# Fitting an antibody Fv to a hemerythrin-like protein

A tryptophan at the end of a helix, just ahead of a loop, marks this site on the target, a hemerythrin-like domain-containing protein from Archangiaceae. All structures and changes in binding described here are computed predictions, not measurements.

Target sequence: MGPFEMLSGKQRELLACFEALAPGEDGLPPPGRVEEMLEELWLHVRLTERHLQPLVVRVEGQARALQEAEVLLAMHELMAELEWFPRGSLEWQVRLMALEDAALAHVRSLELQLFPRFAEALDAREQSDLVRGVAATREELWMEMRRSQSVFRALDQTDSCLI

Starting design: VH: EVQLVQSGAEVKKPGSSVKVSCKASGGIFRYYSLSWVRQAPGQGLEWMGVIFPLFERTDYAQKFQGRVTITADESTSTAYMELSSLRSEDTAVYYCARAEKTDDGPYIDYWGQGTLVTVSS VL: NFMLTQPHSVSESPGKTVTISCTRSSGSIGSFYVQWYQQRPGSAPTTVIYRNNERPSGVPDRFSGSIDSSSNSASLTISGLKTEDEADYYCQSIQSSRPSMVFGGGTKLTVL

Predicted complex (target, then binder):
């Protein structure tokens, strides 16, 4: 299994987190589901910045890389705003919808436009190095998150958005 | 157990800059927002800006846009506020303040002790 | 952008009740929670009310908050006034456009 098939699989898991945001008793996504989605999205954005943005520069050039970096920045900004505005406010709900739209567009861009170009441009050694690099960075970020984000986990015992 | 400890008082000349530090201990630094709030002598509280360390985002009050820079160093759990082009009316106590993340939106749960900055010629 | 307007000062006798108002200049007061902070001379502020009417642990129940949509205002009410309540009080809220906090101008409470 190549790195881009692996990454696409993890992106299916991420999109499933958004689908799991079905309204609860109060007509809003459950807080635990939102927190799980934000954790997975933050990990995805950080992995993309560390490991995929350099490939965008190499394969597509700087203009496309700036375009993709702006999408990542917009998602970071929306995640901060979701922490700021109260759950259930109009401001919060609009931003959650905008974040979902941005994440979906970003995933489509990676899978339909960028991953095929990356797969052609990287040789077998480079693809193997990418797999190891992503795994190592994900482990590092996950350990840092668990040390720092125990409060999120205390509200919801679910480890993943997947059933 | 959460403490926000600020750097000591400073005396500055007009036109110079000041950089105040705020070291957080006993808490989870990167998962809170940190605001800077100042208070001129005999005056009220004035919000200057906020940093979200996890998301690498800052927002500034319009009055200070272009003069204030808020940064954070996660390795030392320290936030910084730098105010440039100082004037006498910037004489104030500068507070760092932590907003606890809750579903109800931000409210300040801990304040630093304050740092007096005096701007005089 | 909006302002929160408070009276400059209020005073009342020990044992009595005082109410401090906080009027929002634009946007609905009910759109976002209002916080109240107490500041004694020479000290940093502390939170006495959050989420319009909730008290942090350690704040006595004689402190209460309320919202009035018709006047577009919030109120801090302190009953059974004690001399230790003499302080400056600030309301605070947020705006809809981006992360930002707005403080009221502050109210000096004197307990005579």
């Amino acid at each position: 299994m190549g790195p881009f098939e692996m990454l696409s699989g993890k992106q299916r898991e991420l999109l499933a987190c958004f689908e799991a945001l079905a309204p609860g008793e109060d007509g809003l996504p459950p807080p635990g589901r939102v927190e799980e989605m934000l954790e997975e999205l933050w990990l995805h954005v950080r992995l993309t910045e560390r490991h995929l943005q350099p490939l965008v520069v190499r394969v597509e050039g700087q203009a496309r890389a700036l375009q993709e970096a702006e999408v990542l920045l917009a998602m970071h900004e929306l995640m901060a705003e979701l922490e700021w505005f109260p759950r259930g406010s109009l401001e919060w709900q609009v931003r959650l919808m905008a974040l979902e739209d941005a994440a979906l567009a970003h995933v489509r861009s990676l899978e339909l436009q960028l991953f095929p170009r990356f797969a052609e441009a990287l040789d077998a050694r480079e693809q193997s190095d990418l797999v190891r690099g992503v795994a190592a960075t994900r482990e590092e970020l996950w350990m840092e998150m668990r040390r720092s984000q125990s409060v999120f986990r205390a509200l919801d015992q679910t480890d993943s958005c997947l059933i | 157990e959460v403490q926000l400890v600020q750097s000591g008082a400073e005396v500055k000349k007009p036109g110079s800059s000041v950089k105040v530090s705020c070291k957080a201990s006993g808490g989870i630094f990167r998962y809170y927002s940190l605001s800077w709030v100042r208070q001129a002598p005999g005056q009220g509280l004035e919000w200057m800006g906020v940093i979200f360390p996890l998301f690498e985002r800052t927002d500034y009050a319009q009055k200070f846009q272009g003069r204030v820079t808020i940064t954070a160093d996660e390795s030392t759990s320290t936030a910084y506020m730098e105010l440039s082009s100082l004037r006498s009316e910037d004489t104030a106590v500068y507070y760092c303040a932590r907003a606890e993340k809750t579903d109800d939106g931000p409210y300040i749960d801990y304040w630093g002790q304050g740092t007096l900055v005096t701007v005089s010629s | 952008n909006f302002m929160l307007t408070q009276p400059h000062s209020v005073s009342e006798s020990p044992g009595k009740t005082v109410t401090i108002s906080c009027t929002r200049s634009s946007g609905s007061i009910g759109s976002f929670y209002v916080q109240w902070y107490q500041q004694r001379p020479g000290s940093a502020p502390t939170t006495v009310i959050y989420r319009n009417n909730e008290r942090p642990s350690g704040v006595p129940d004689r402190f209460s908050g309320s919202i009035d949509s018709s006047s577009n205002s919030a109120s801090l009410t302190i009953s059974g006034l004690k001399t230790e309540d003499e302080a400056d009080y600030y309301c605070q809220s947020i705006q809809s456009s981006r992360p930002s906090m707005v403080f009221g101008g502050g109210t000096k409470l004197t307990v005579l």

Numbering is sequential along each chain. Binder residues are labelled VH or VL, while unlabelled residues, such as that tryptophan, Trp84, belong to the target. Each design is built on and compared with the current lead, the best design so far.

## Design 1

Problem: What follows from mutating VL Ser100 to Gly in CDR-L3?

Solution: A large predicted gain, making this the current lead. Both residues only graze Trp84, and VH Ile28 loses contact with Ser148, so the contacts do not explain it. Glycine may let the loop bend more comfortably.

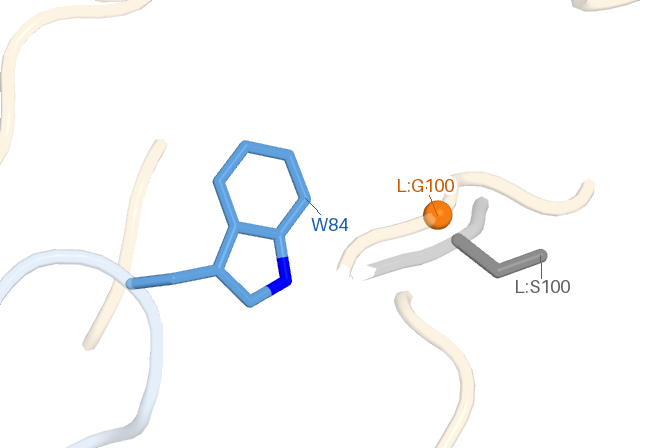
VL Ser100 to Gly beside Trp84, with the old side chain gray, the new one orange and target residues blue. Here and below, any dashes link polar atoms that lie close in one sampled model; the text follows the consensus of the predictions, so the two can differ.

## Design 2

Problem: How do VH Tyr31 to Phe in CDR-H1 and VH Arg57 to Ile in CDR-H2 fare together?

Solution: The design is predicted to bind better, and both mutations carry forward. VH Phe31 keeps Met145 and Phe152 as neighbors and trades Ser148 for Val151. VH Ile57 gives up a salt bridge to Glu81 and a hydrogen bond to the Glu77 backbone, but still lies against Glu77 and Ala80 and adds His76. VH Ile28 also gains Ser148 and Gln149. More nonpolar packing may help, though neither mutation is isolated.

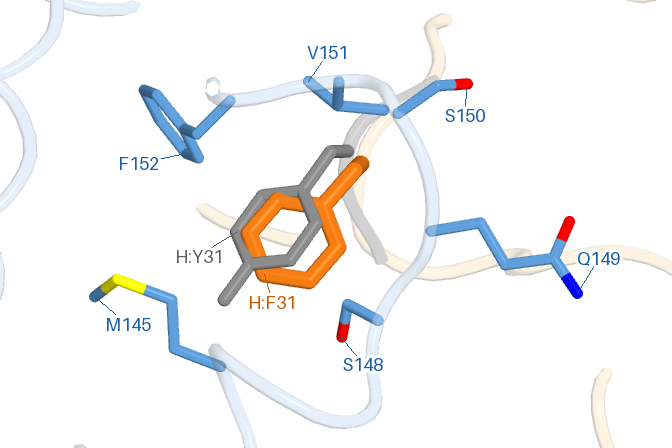
VH Tyr31 to Phe near Met145, Ser148, Val151 and Phe152.

## Design 3

Problem: What happens with VH Gly105 to Leu in CDR-H3 plus VL Met101 to Gln in CDR-L3?

Solution: The predicted loss is large, and no reliable pose emerges. In the current lead, VH Gly105 skims Trp84, Phe85 and Pro86, while VL Met101 rests on Trp84. Crowding, added polarity or both could be responsible.

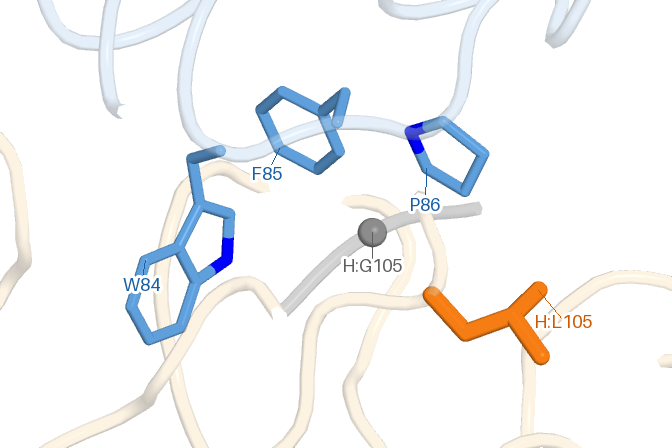
VH Gly105 to Leu, overlaid on the earlier pose beside Trp84, Phe85 and Pro86.

## Design 4

Problem: What does VH Asp103 to Glu do in CDR-H3?

Solution: Predicted binding hardly moves, so the current lead stays. The longer acid loses Pro31 but keeps its contact and backbone-to-backbone hydrogen bond with Arg87. Such a bond needs no particular side chain.

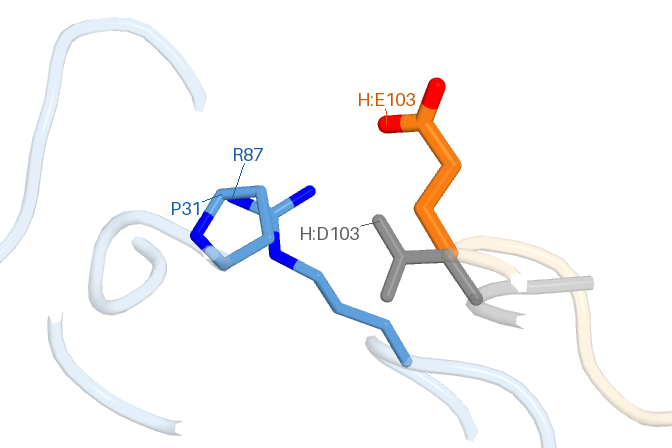
VH Asp103 to Glu near Pro31 and Arg87.

## Design 5

Problem: What comes of pairing VH Pro106 to Ile in CDR-H3 with VL Phe32 to Arg in CDR-L1?

Solution: This design is predicted to bind far worse and cannot be placed confidently. VH Pro106 normally meets Trp84, and VL Phe32 covers Phe85, Pro86 and Glu91. Losing either ring could disturb this largely nonpolar patch.

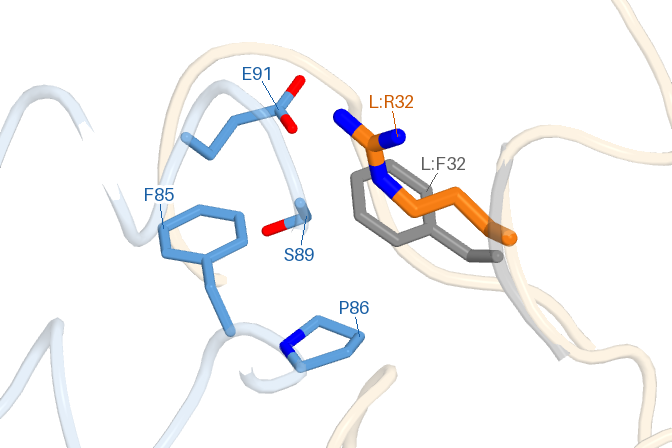
VL Phe32 to Arg, overlaid on the earlier pose near Phe85, Pro86 and Glu91.

## Design 6

Problem: How does binding respond to VH Phe52 to Trp in CDR-H2 with VL Pro99 to Ile in CDR-L3?

Solution: The pair is predicted to weaken binding. VH Trp52 retains Ala80 and Trp84, while VL Ile99 retains Glu81 and Trp84 and adds Phe85. These contacts offer no clear cause, but extra bulk or the loss of proline's rigidity might strain the fit.

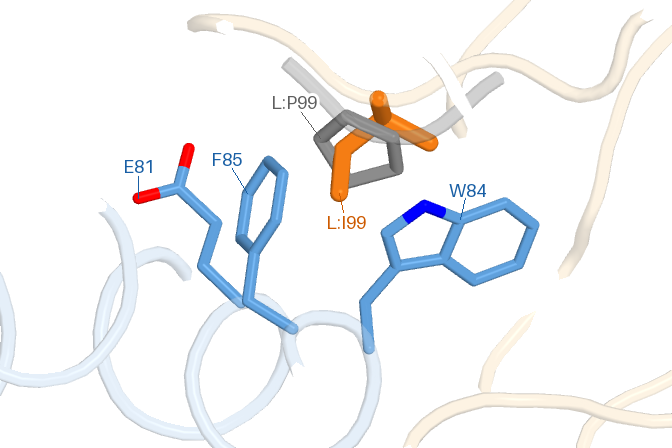
VL Pro99 to Ile beside Glu81, Trp84 and Phe85.

## Design 7

Problem: What is the effect of VL Ser97 to Arg in CDR-L3?

Solution: A large predicted loss, with no dependable pose. In the current lead, this position makes a backbone hydrogen bond with Arg95. A long, positive side chain plausibly repels or crowds that target arginine.

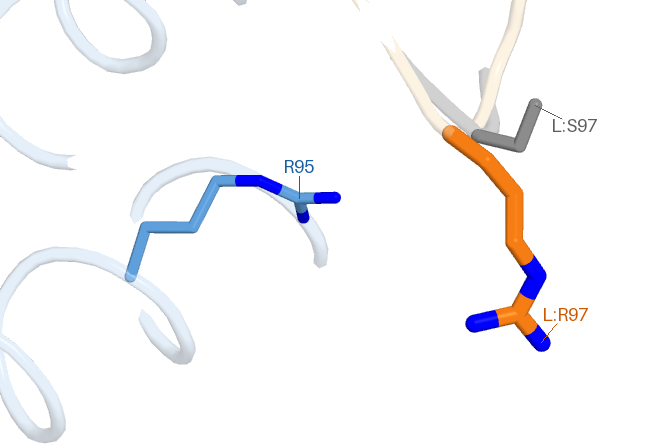
VL Ser97 to Arg near Arg95.

## Design 8

Problem: How does VH Glu100 to Asn in CDR-H3 fare?

Solution: It is predicted to bind about as well and is not kept. Neither residue touches the target consistently, which may be why removing the charge matters little.

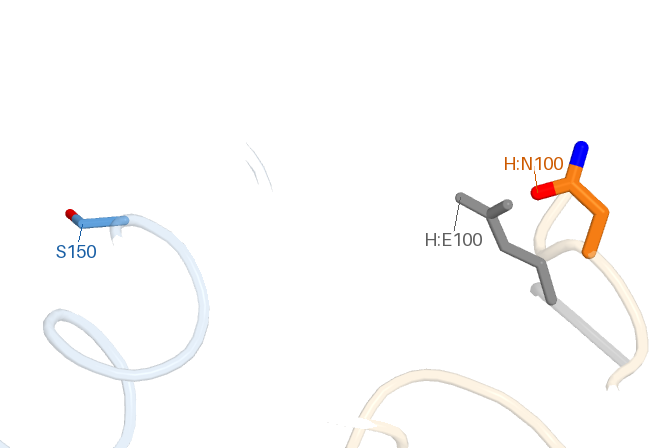
VH Glu100 to Asn, shown with Ser150.

## Design 9

Problem: What happens on mutating VH Gly105 to Val?

Solution: The mutation is predicted to weaken binding greatly. Valine presses on Pro86, replacing glycine's light touch along Trp84 to Pro86, and VH Phe55 loses its packing against His76. A branched side chain may disturb the loop's shape or the binder's seating.

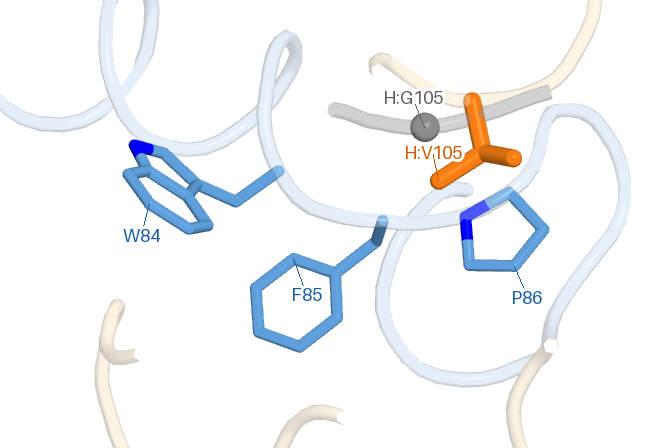
VH Gly105 to Val beside Trp84, Phe85 and Pro86.

## Design 10

Problem: What does VL Pro99 to Trp do?

Solution: It brings a large predicted loss and leaves the pose uncertain. The compact proline nestles against Glu81 and Trp84, where a bulky indole probably lacks room.

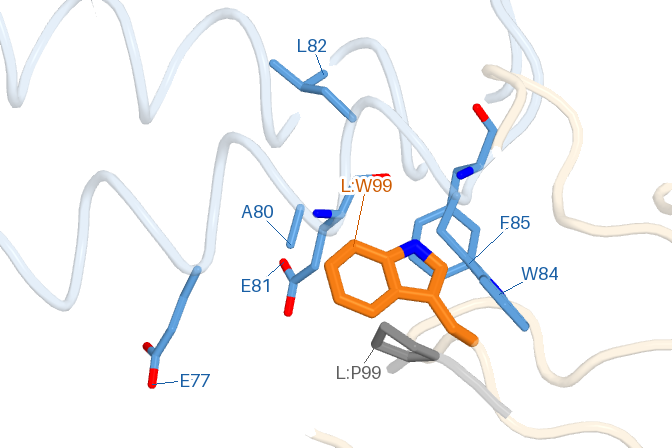
VL Pro99 to Trp, overlaid on the earlier pose near Glu81, Trp84 and Phe85.

## Design 11

Problem: What follows from VH Gly105 to Arg?

Solution: The design is predicted to bind far worse, with no trustworthy pose. Charged and nonpolar replacements both fare poorly, suggesting that the close approach to Trp84, Phe85 and Pro86 depends on glycine's small size or backbone freedom.

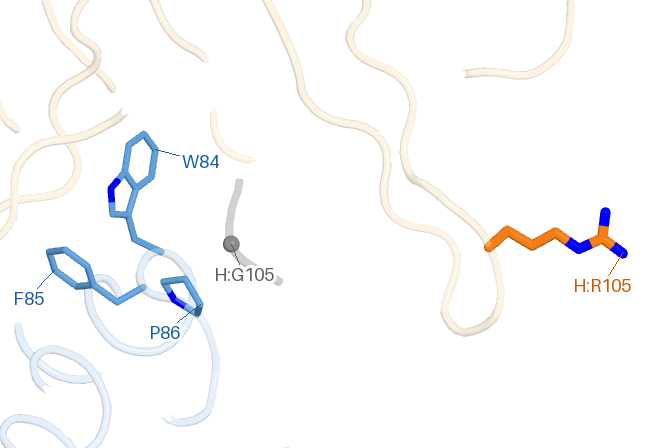
VH Gly105 to Arg, overlaid on the earlier pose beside Trp84, Phe85 and Pro86.

## Design 12

Problem: How do VH Glu100 to Tyr and, in CDR-L3, VL Arg98 to Val fare together?

Solution: They are predicted to weaken binding sharply, and the pose is unresolved. In the current lead, VH Glu100 has no lasting contact and VL Arg98 only brushes Phe85 and Arg95, so contacts leave this result unexplained.

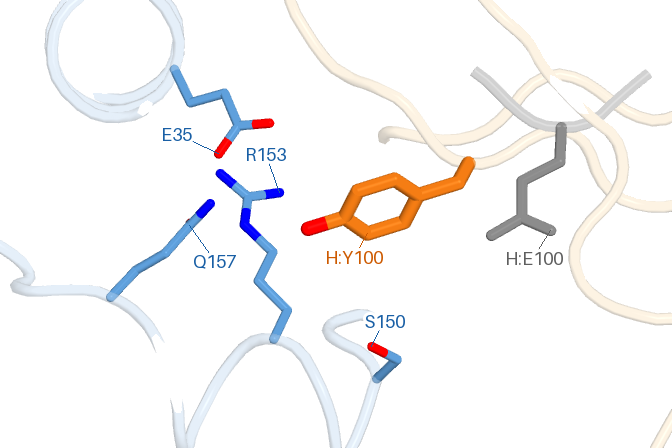
VH Glu100 to Tyr, shown with Glu35, Ser150, Arg153 and Gln157.

## Design 13

Problem: What comes of VH Phe31 to Tyr combined with VH Asp103 to Gly?

Solution: Predicted binding is about level, and the current lead stays. VH Tyr31 exchanges Met145, Val151 and Phe152 for Ser148, Gln149 and Ser150. VH Gly103 loses packing against Pro31 and Arg87 but preserves the backbone bond. Both positions appear tolerant, unless opposing effects cancel.

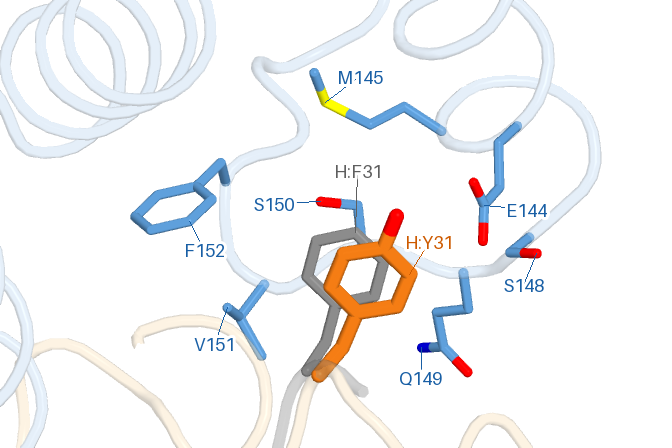
VH Phe31 to Tyr near Met145 and the stretch from Ser148 to Phe152.

## Design 14

Problem: What is the effect of VH Phe55 to Tyr in CDR-H2?

Solution: It is predicted to strengthen binding, and this becomes the current lead. The residue stays against Trp42, His76, Met79, Ala80 and Glu83, keeping its backbone hydrogen bond with His76. A new hydrogen bond to Glu83 likely explains the gain, since the hydroxyl finds a partner without sacrificing ring packing. VH Phe31 also picks up Gln149.

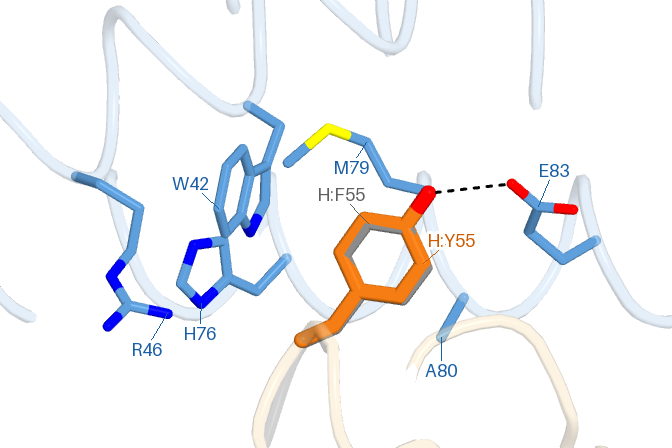
VH Phe55 to Tyr among Trp42, His76, Met79, Ala80 and Glu83.

## Design 15

Problem: What happens with VH Phe52 to Asn plus VL Arg98 to Ser?

Solution: The result is a large predicted loss. VH Asn52 loses Trp84 and scarcely reaches Ala80, while VL Ser98 grazes Phe85 as arginine does. VH Asp103 also comes near the like-charged Glu35. Lost aromatic packing is a plausible cause, but both designs replacing VL Arg98 fare badly, so it may matter too.

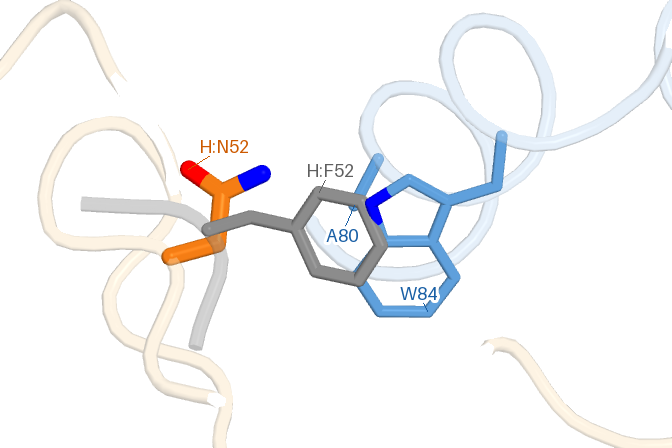
VH Phe52 to Asn beside Ala80 and Trp84.

## Design 16

Problem: How does binding respond to VH Thr102 to Asp in CDR-H3?

Solution: The prediction is essentially unchanged, and the mutation is dropped. Threonine has no stable contact and aspartate only just reaches Glu83, probably too marginally for its charge to count.

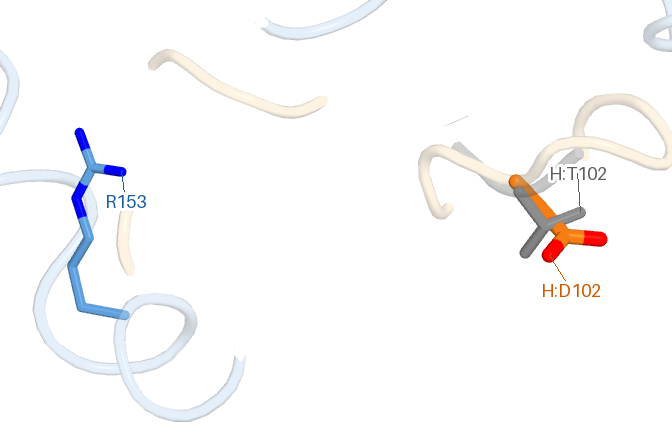
VH Thr102 to Asp, shown with Arg153.

## Design 17

Problem: What follows from VH Pro106 to Ala with VL Pro99 to Ile?

Solution: This design is predicted to bind far worse, and its pose shifts. Both positions lose Trp84: VH Ala106 finds no steady partner, and VL Ile99 also leaves Glu81, meeting Leu90 instead. The salt bridge from VH Glu56 to Arg46 disappears. The prolines may jointly hold their loops around Trp84.

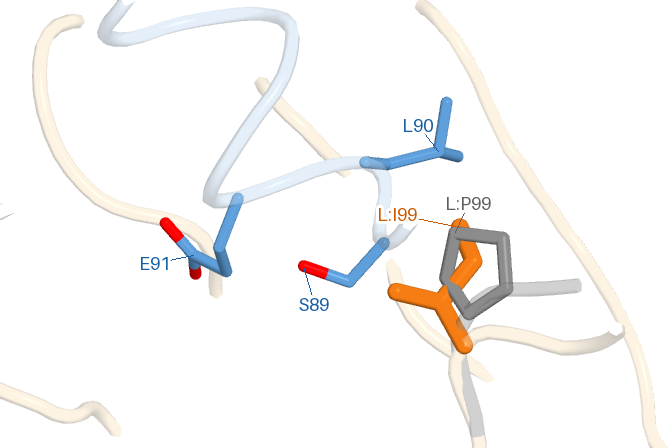
VL Pro99 to Ile near Ser89, Leu90 and Glu91, with the old binder overlaid on the new pose.

## What the predictions favor

Design 14 is the best overall and is predicted to bind far better than the start. It carries VL Ser100 to Gly, VH Tyr31 to Phe, VH Arg57 to Ile and VH Phe55 to Tyr.

Final design: VH: EVQLVQSGAEVKKPGSSVKVSCKASGGIFRFYSLSWVRQAPGQGLEWMGVIFPLYEITDYAQKFQGRVTITADESTSTAYMELSSLRSEDTAVYYCARAEKTDDGPYIDYWGQGTLVTVSS VL: NFMLTQPHSVSESPGKTVTISCTRSSGSIGSFYVQWYQQRPGSAPTTVIYRNNERPSGVPDRFSGSIDSSSNSASLTISGLKTEDEADYYCQSIQSSRPGMVFGGGTKLTVL

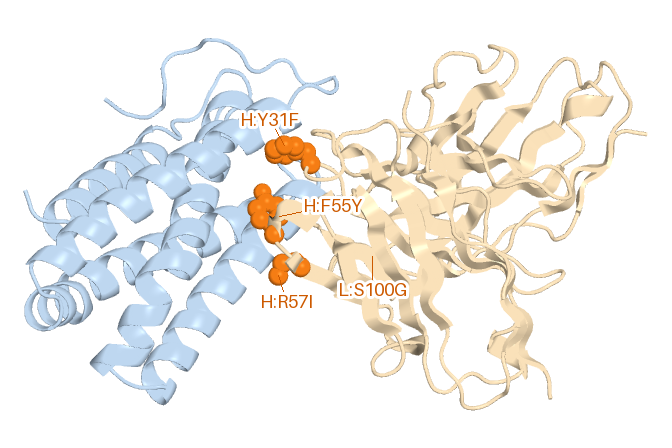
The final complex, with the target pale blue, the binder pale orange and side chains that differ from the start as orange spheres.

The predictions favor a snug nonpolar enclosure for Trp84, built from VH Phe52, VH Pro106, VL Ile94, VL Pro99 and VL Met101, with aromatic VL Phe32 over Phe85 and Pro86. Glycine is preferred at its rim, at VH position 105 and VL position 100.

Along the helices, they favor VH Tyr55, whose ring packs while its hydroxyl bonds to Glu83, and, as a pair, nonpolar VH Phe31 and VH Ile57. Salt bridges join VH Arg30 to Glu144, VH Glu56 to Arg46 and VH Lys101 to Glu83, though these positions are untested. VH position 103 bonds through its backbone and appears to accept varied side chains.

The predictions argue against adding a side chain at VH position 105, enlarging or removing the rings around Trp84, and placing arginine at VL position 97 beside target Arg95.